# Designing a minibinder for a bacterial calcium-binding protein

Target, a bacterial calcium-binding protein: MTKREQDEVREERILMEVVVDAYGPEERAMGWYYYLDDRLSFPFKARCARERTISPLRIGEEVLVERLATEDECLQEIFVLITWQDRTLGLPLAQLDVVEADEDTLEAVGDWHYWVEQGYSYG

Starting binder: SRLLRGIRVPIAEKAVEKLERLIAKYRPAIHVPPVTLEKLAKAIRKAGAELTEHNINQVRFFAYIIRRRSSSEEFKRELSELVDELIASLRQ

In silico complex, binder last:
């Protein structure tokens, strides 16, 4: 399967499963939120792959992803929660690469990465 | 708890049965694909299995999506009533 064909399959999955019937930015954000909530199995192990000024993680650091943040916390992008220094810390899912997870989790996180990397927005 | 789930799961299953009858009655006016209807049914069952604000919000979200893509005001009202009655029953 070519790279173009793989991207087309992923894009069709997003259109049919994630943002189907979503006509505005909040509907698309919640479509993504509930798609990930349904597909992700927590906890899963991930690694920081990208630096963000809002995040203390450095590239290469491994974390255990405990759950999605709340709906209200995910209106601009998807955040996940980890335990960090005895506290709960929210991190952009886009910052993390999956290290250990089941196939559904790996696929769904990959769908989110594709969406973000394409420069798509909720709006 | 397990005891509350034993009470709530049947409430959710009855709501899904009502939903299925409502969809059958108004099908030509409902303009979402079957997968969207299935998402609402799944959300209702999740709320019955575990009553959380998260699961209630998911029910409300998919009901909202379906109502927006329906051309029958009577269906929209009946769907809203179904959801409100479900949530009230789960919280008793």
């Amino acid at each position: 399967m070519t790279k173009r064909e793989q991207d087309e399959v992923r894009e069709e999955r997003i259109l049919m499963e994630v943002v189907v019937d979503a006509y505005g930015p909040e509907e698309r954000a919640m479509g993504w939120y509930y798609y990930l909530d349904d597909r992700l199995s927590f906890p899963f192990k991930a690694r920081c792959a990208r630096e963000r000024t809002i995040s203390p993680l450095r590239i290469g650091e491994e974390v255990l992803v405990e759950r999605l943040a709340t709906e209200d916390e995910c209106l601009q992008e998807i955040f996940v929660l980890i335990t960090w220094q005895d506290r709960t810390l929210g991190l952009p899912l886009a910052q993390l690469d999956v290290v250990e997870a089941d196939e559904d989790t790996l696929e769904a996180v990959g769908d989110w990465h594709y969406w973000v990397e394409q420069g798509y927005s909720y709006g | 708890s397990r005891l509350l789930r034993g009470i709530r799961v049947p409430i959710a299953e009855k709501a899904v049965e009502k939903l299925e009858r409502l969809i059958a009655k108004y099908r030509p006016a409902i303009h979402v694909p079957p997968v969207t209807l299935e998402k609402l049914a799944k959300a209702i069952r999740k709320a019955g299995a575990e009553l959380t604000e998260h699961n209630i919000n998911q029910v409300r979200f998919f009901a909202y999506i379906i109502r927006r893509r329906s051309s029958s005001e009577e269906f929209k009202r009946e769907l809203s009533e179904l959801v409100d009655e479900l949530i009230a029953s789960l919280r008793q």

All structures and binding effects here are computed rather than measured, and could be mistaken.

## The binder's helix 3

How would you characterise the predicted outcome of changing the binder's His54 to Tyr?

Result: Greatly impaired binding is predicted, so the starting design remains the incumbent, the best so far. His54 rests against target Tyr33 and Tyr34 and hydrogen-bonds to target Asp37 and Glu71. The variant cannot be placed reliably; tyrosine may be too bulky here.

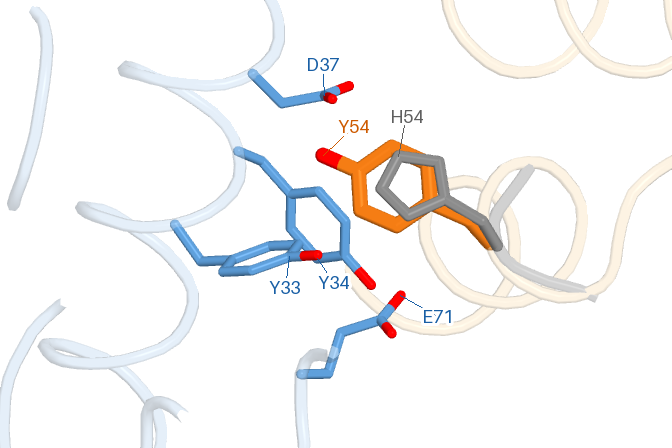
His54 (gray) to Tyr (orange), overlaid on the incumbent's pose, with target Tyr33, Tyr34, Asp37 and Glu71 in blue. Only one of the repeated predictions is pictured each time, with dashes for its possible hydrogen bonds; the description keeps to bonds found in a majority of the models.

What's the likely effect of Arg69 to Tyr?

Result: A large predicted loss in binding. Arg69 forms salt bridges with target Asp21 and Glu27 and lies against target Tyr23. Neutral tyrosine cannot replace those charge pairs, which may explain why no dependable binding mode emerges.

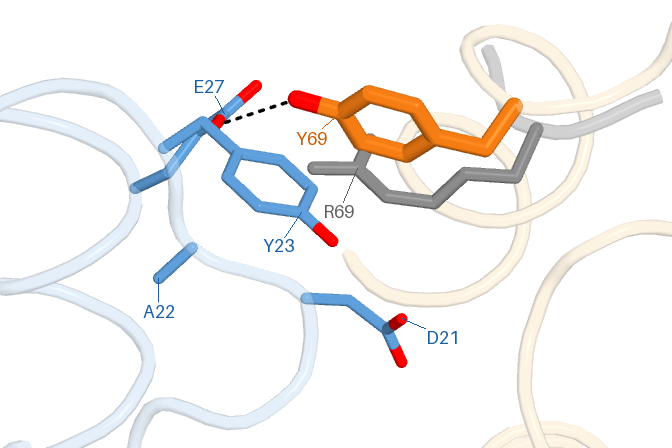
Arg69 to Tyr, with target Asp21, Tyr23 and Glu27.

Would the binder be expected to bind better or worse after Ile65 to Val?

Result: Neither; predicted binding is similar, and Ile65 stays. Isoleucine touches target Asp21 and Glu27, while the shorter valine reaches only Asp21. Binder His54 also loses its hydrogen bond to target Glu71. Both losses seem tolerable.

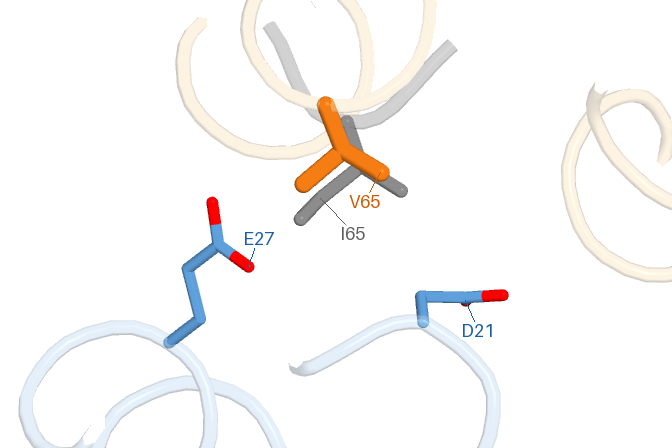
Ile65 to Val, with target Asp21 and Glu27.

Weaker or stronger in prediction: the binder with Phe61 to Asp and Arg69 to Ser?

Result: Much weaker, as modelled, with no trustworthy placement. The design gives up Phe61's packing against target Glu27, Met30, Gly31 and Tyr34, along with Arg69's salt bridges. Added negative charge probably suits this acidic surface poorly, though neither change is isolated.

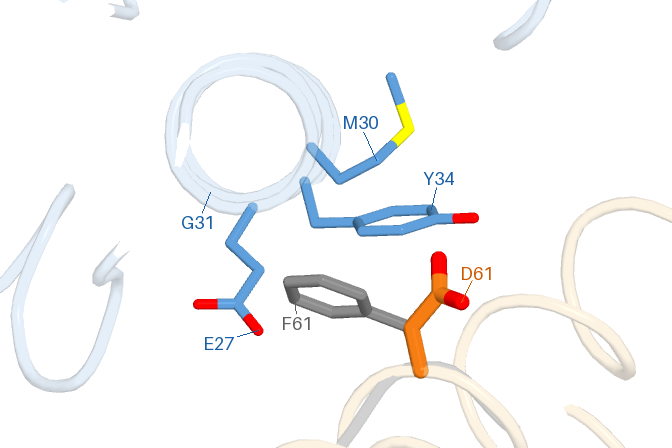
Phe61 to Asp, overlaid on the incumbent's pose, with target Glu27, Met30, Gly31 and Tyr34.

Is predicted binding worse or better with Phe62 to Leu and Arg69 to Met?

Result: Far worse, by prediction, and the complex is uncertain. Leucine removes the ring that meets target Tyr34, while methionine keeps much of arginine's length but lacks its charge. Either loss could matter.

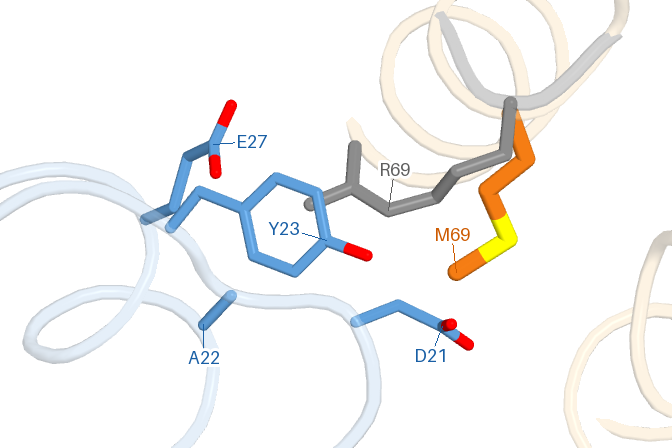
Arg69 to Met, overlaid on the incumbent's pose, with target Asp21, Tyr23 and Glu27.

How would you characterise the predicted outcome of Ile65 to Arg?

Result: Severely impaired binding is expected. Although Ile65 lies against the target's acidic Asp21 and Glu27, a positive charge here yields no convincing complex. The space may require a compact side chain.

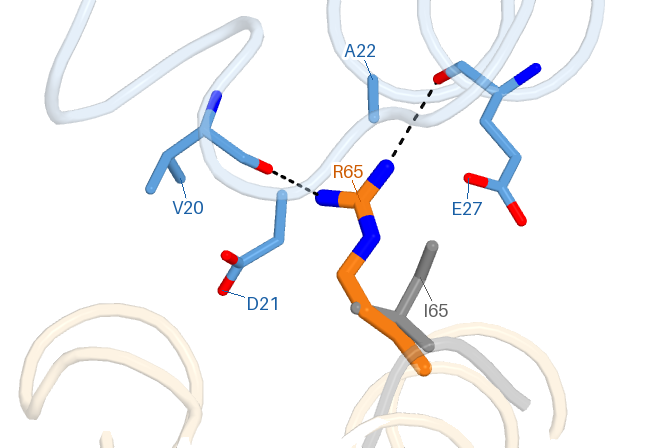
Ile65 to Arg, with target Val20, Asp21 and Glu27.

What's the likely effect of Gln58 to Val?

Result: A large loss in computed binding. Gln58 lies against target Tyr34, and the variant has no reliable placement. Valine is shorter and less suited to helices, so it may miss that ring or unsettle helix 3.

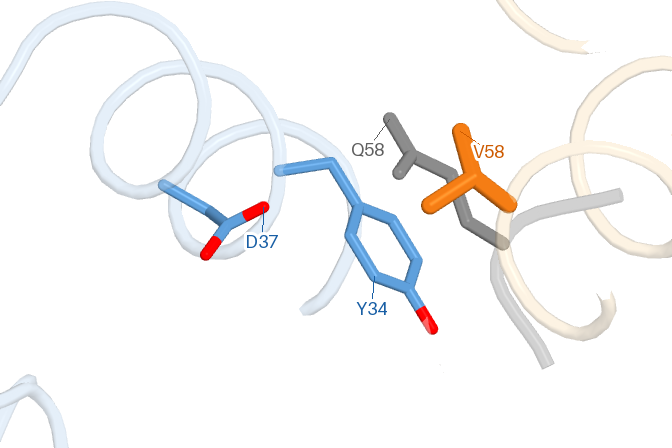
Gln58 to Val, with target Tyr34 and Asp37.

## The binder's helix 2

Would the binder be expected to bind better or worse after Lys39 to Phe?

Result: Much worse, according to the prediction. Lys39 donates a hydrogen bond to the backbone of target Glu17. Phenylalanine's side chain offers neither a donor nor a positive charge, perhaps explaining why the bound arrangement becomes uncertain.

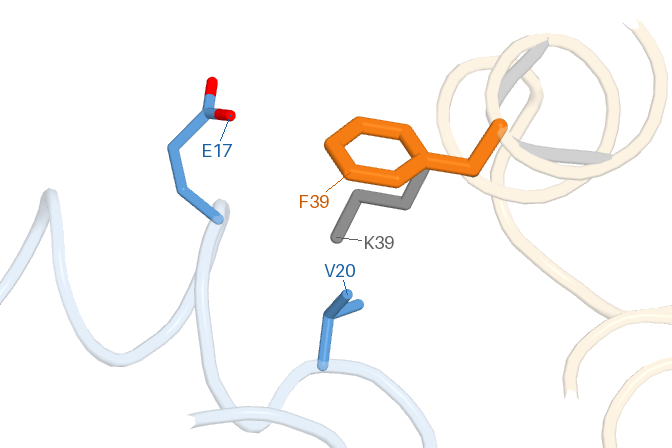
Lys39 to Phe, overlaid on the incumbent's pose, with target Glu17 and Val20.

## Helix 3 opposite target Glu27 and Tyr34

Weaker or stronger in prediction: the binder with Phe61 to Tyr?

Result: Much stronger, as modelled, making this design the incumbent. Tyr61 keeps the ring's packing against target Met30 and Tyr34 and adds a hydrogen bond to the backbone of target Glu27. Binder Lys39 and Lys46 gain salt bridges to target Asp21 and Asp38, respectively, although some packing around Asp21 disappears. The hydroxyl plausibly anchors an already well-fitting ring.

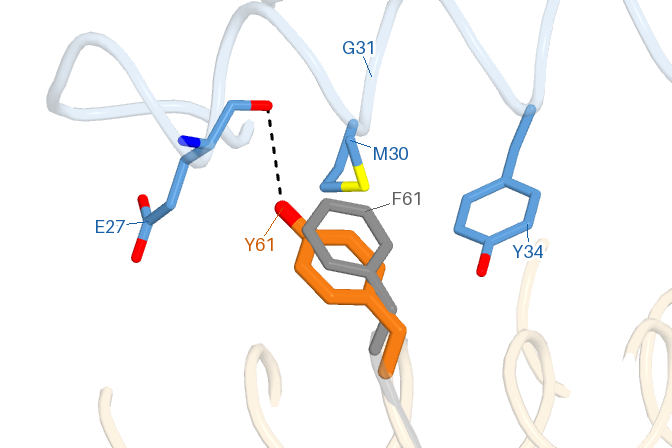
Phe61 to Tyr, with target Glu27, Met30, Gly31 and Tyr34.

Is predicted binding worse or better with Ile65 to His?

Result: Far worse, as computed. Where isoleucine simply rests against target Glu27, histidine hydrogen-bonds to it and to target Asp21. However, binder Tyr61 loses its hydrogen bond and binder Lys39 its salt bridge. The new polar contacts may displace more valuable ones.

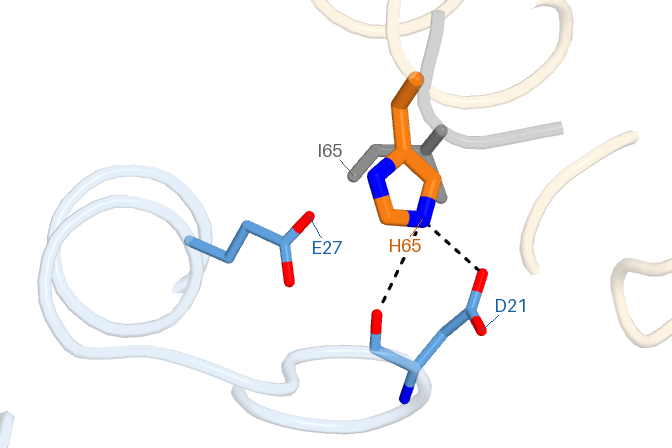
Ile65 to His, with target Asp21 and Glu27.

How would you characterise the predicted outcome of Phe62 to Leu alone?

Result: Greatly impaired binding is predicted. Phe62 meets target Tyr34, whereas leucine makes no lasting target contact, and binder Tyr61 loses its hydrogen bond. Hydrophobicity alone seems insufficient without the ring's reach and shape.

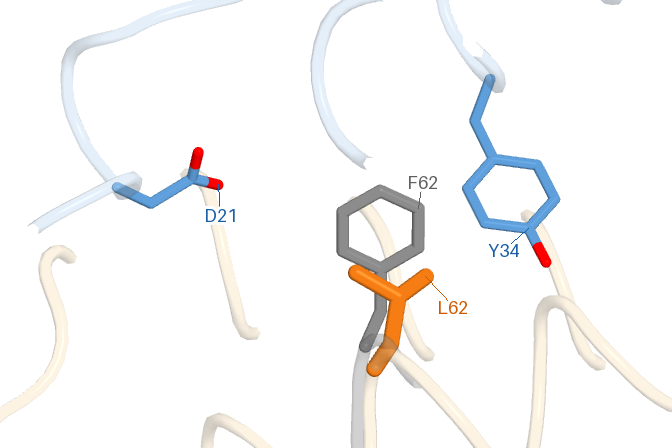
Phe62 to Leu, with target Asp21 and Tyr34.

What's the likely effect of Tyr64 to Phe with Arg69 to Glu?

Result: A large predicted loss in binding. Either ring at position 64 only grazes target Glu27. Binder Glu69 hydrogen-bonds to target Tyr23, but arginine's salt bridge to Glu27 is gone. Charge reversal is the likelier culprit, though this design cannot separate the changes.

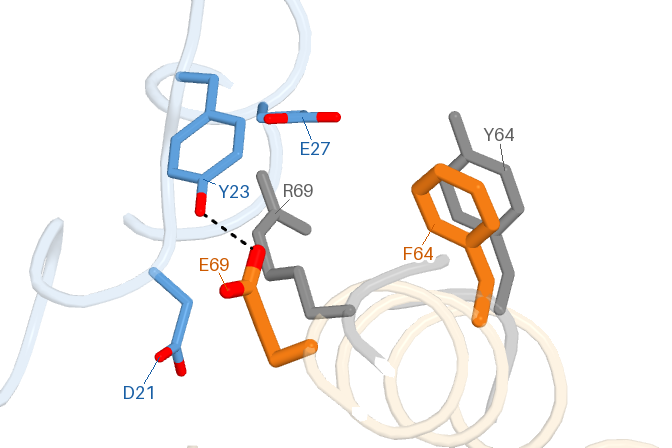
Arg69 to Glu and Tyr64 to Phe, with target Asp21, Tyr23 and Glu27.

Would the binder be expected to bind better or worse after Phe62 to Ile and Ile65 to Tyr?

Result: Much worse, by prediction, with no credible bound arrangement. One change removes the ring beside target Tyr34; the other adds bulk where isoleucine meets target Glu27. Either could spoil the fit.

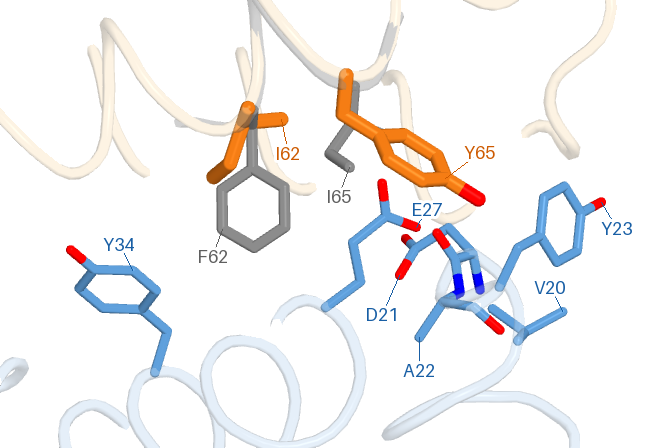
Ile65 to Tyr and Phe62 to Ile, overlaid on the incumbent's pose, with target Asp21, Tyr23, Glu27 and Tyr34.

Weaker or stronger in prediction: the binder with Tyr61 to Phe and Tyr64 to Arg?

Result: Weaker, as modelled. Phe61 still contacts target Met30 and Tyr34 but lacks tyrosine's hydrogen bond. Arg64 replaces a glancing contact with salt bridges to target Glu26 and Glu27, while binder Arg69 switches its bridge from Glu27 to target Asp21. These gains apparently fail to offset the missing hydroxyl, though the changes act together.

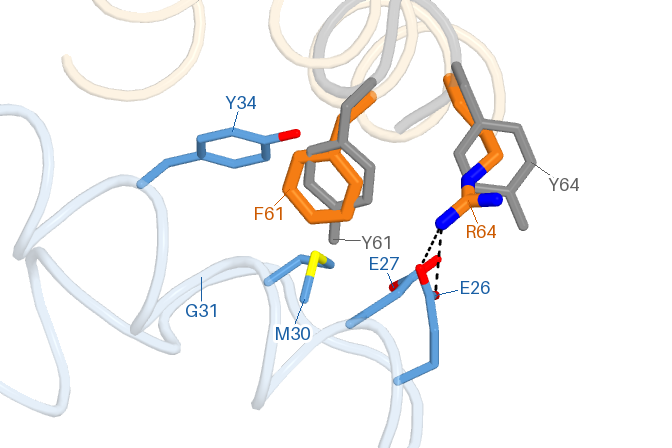
Tyr61 to Phe and Tyr64 to Arg, with target Glu26, Glu27, Met30 and Tyr34.

## The binder's loop and the interface edges

Is predicted binding worse or better with Pro33 to His and His54 to Thr?

Result: Better, as computed; both changes join Tyr61 in the incumbent. In the binder's loop, Pro33 only brushes target Val20. His33 packs against target Met16 and Val20, and its backbone hydrogen-bonds to target Asp21, plausibly through the amide hydrogen that proline lacks. On helix 3, Thr54 gives up histidine's hydrogen bond to target Asp37 and makes only faint contacts. The loop may supply the gain, but neither change is tested alone.

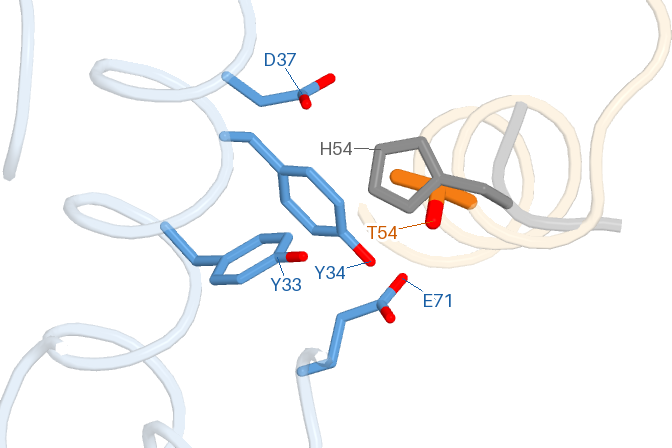
His54 to Thr, with target Tyr33, Tyr34, Asp37 and Glu71.

How would you characterise the predicted outcome of Lys42 to Arg with Arg68 to Glu?

Result: Essentially unchanged binding is expected, so the incumbent stays. On helix 2, Arg42 turns lysine's slight contact with target Asp38 into a salt bridge. On helix 3, Glu68 loses arginine's bridge to target Glu27 and finds no steady partner. The effects may cancel, or both may be small.

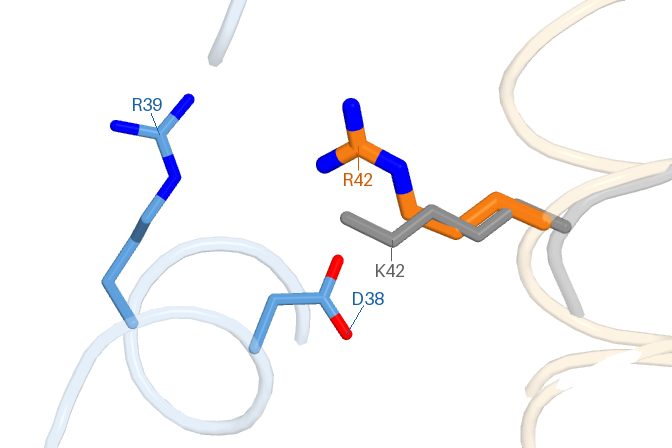
Lys42 to Arg, with target Asp38 and Arg39.

## The whole interface

The best design overall carries Pro33 to His, His54 to Thr and Phe61 to Tyr, and is predicted to bind far better than the start.

Final binder: SRLLRGIRVPIAEKAVEKLERLIAKYRPAIHVHPVTLEKLAKAIRKAGAELTETNINQVRYFAYIIRRRSSSEEFKRELSELVDELIASLRQ

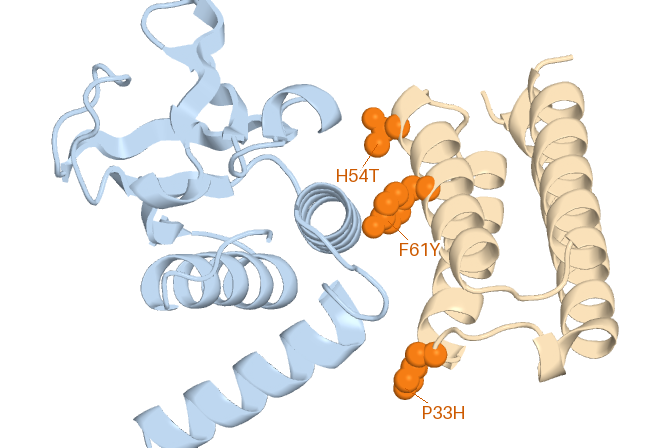
The final complex, with the target pale blue, the binder pale orange and side chains that differ from the start as orange spheres.

The predictions favor aromatic packing surrounded by positive charge. On the binder's helix 3, that means tyrosine at 61 to reach target Met30, Tyr34 and the Glu27 backbone, with binder Phe62 and Gln58 also against Tyr34. Binder position 65 suits compact isoleucine or valine, and 69 suits arginine facing target Asp21 and Glu27. On helix 2, the predictions favor keeping Lys39, while Lys46, never varied, pairs with target Asp37 and Asp38. Binder His33 and Thr54 are favored as a pair.

The predictions disfavor tyrosine at binder position 54, larger side chains at 65, losing the ring at 62, and removing the positive charge at 39 or 69. Extra hydrogen bonds or salt bridges are no guarantee of a predicted gain when established contacts are lost.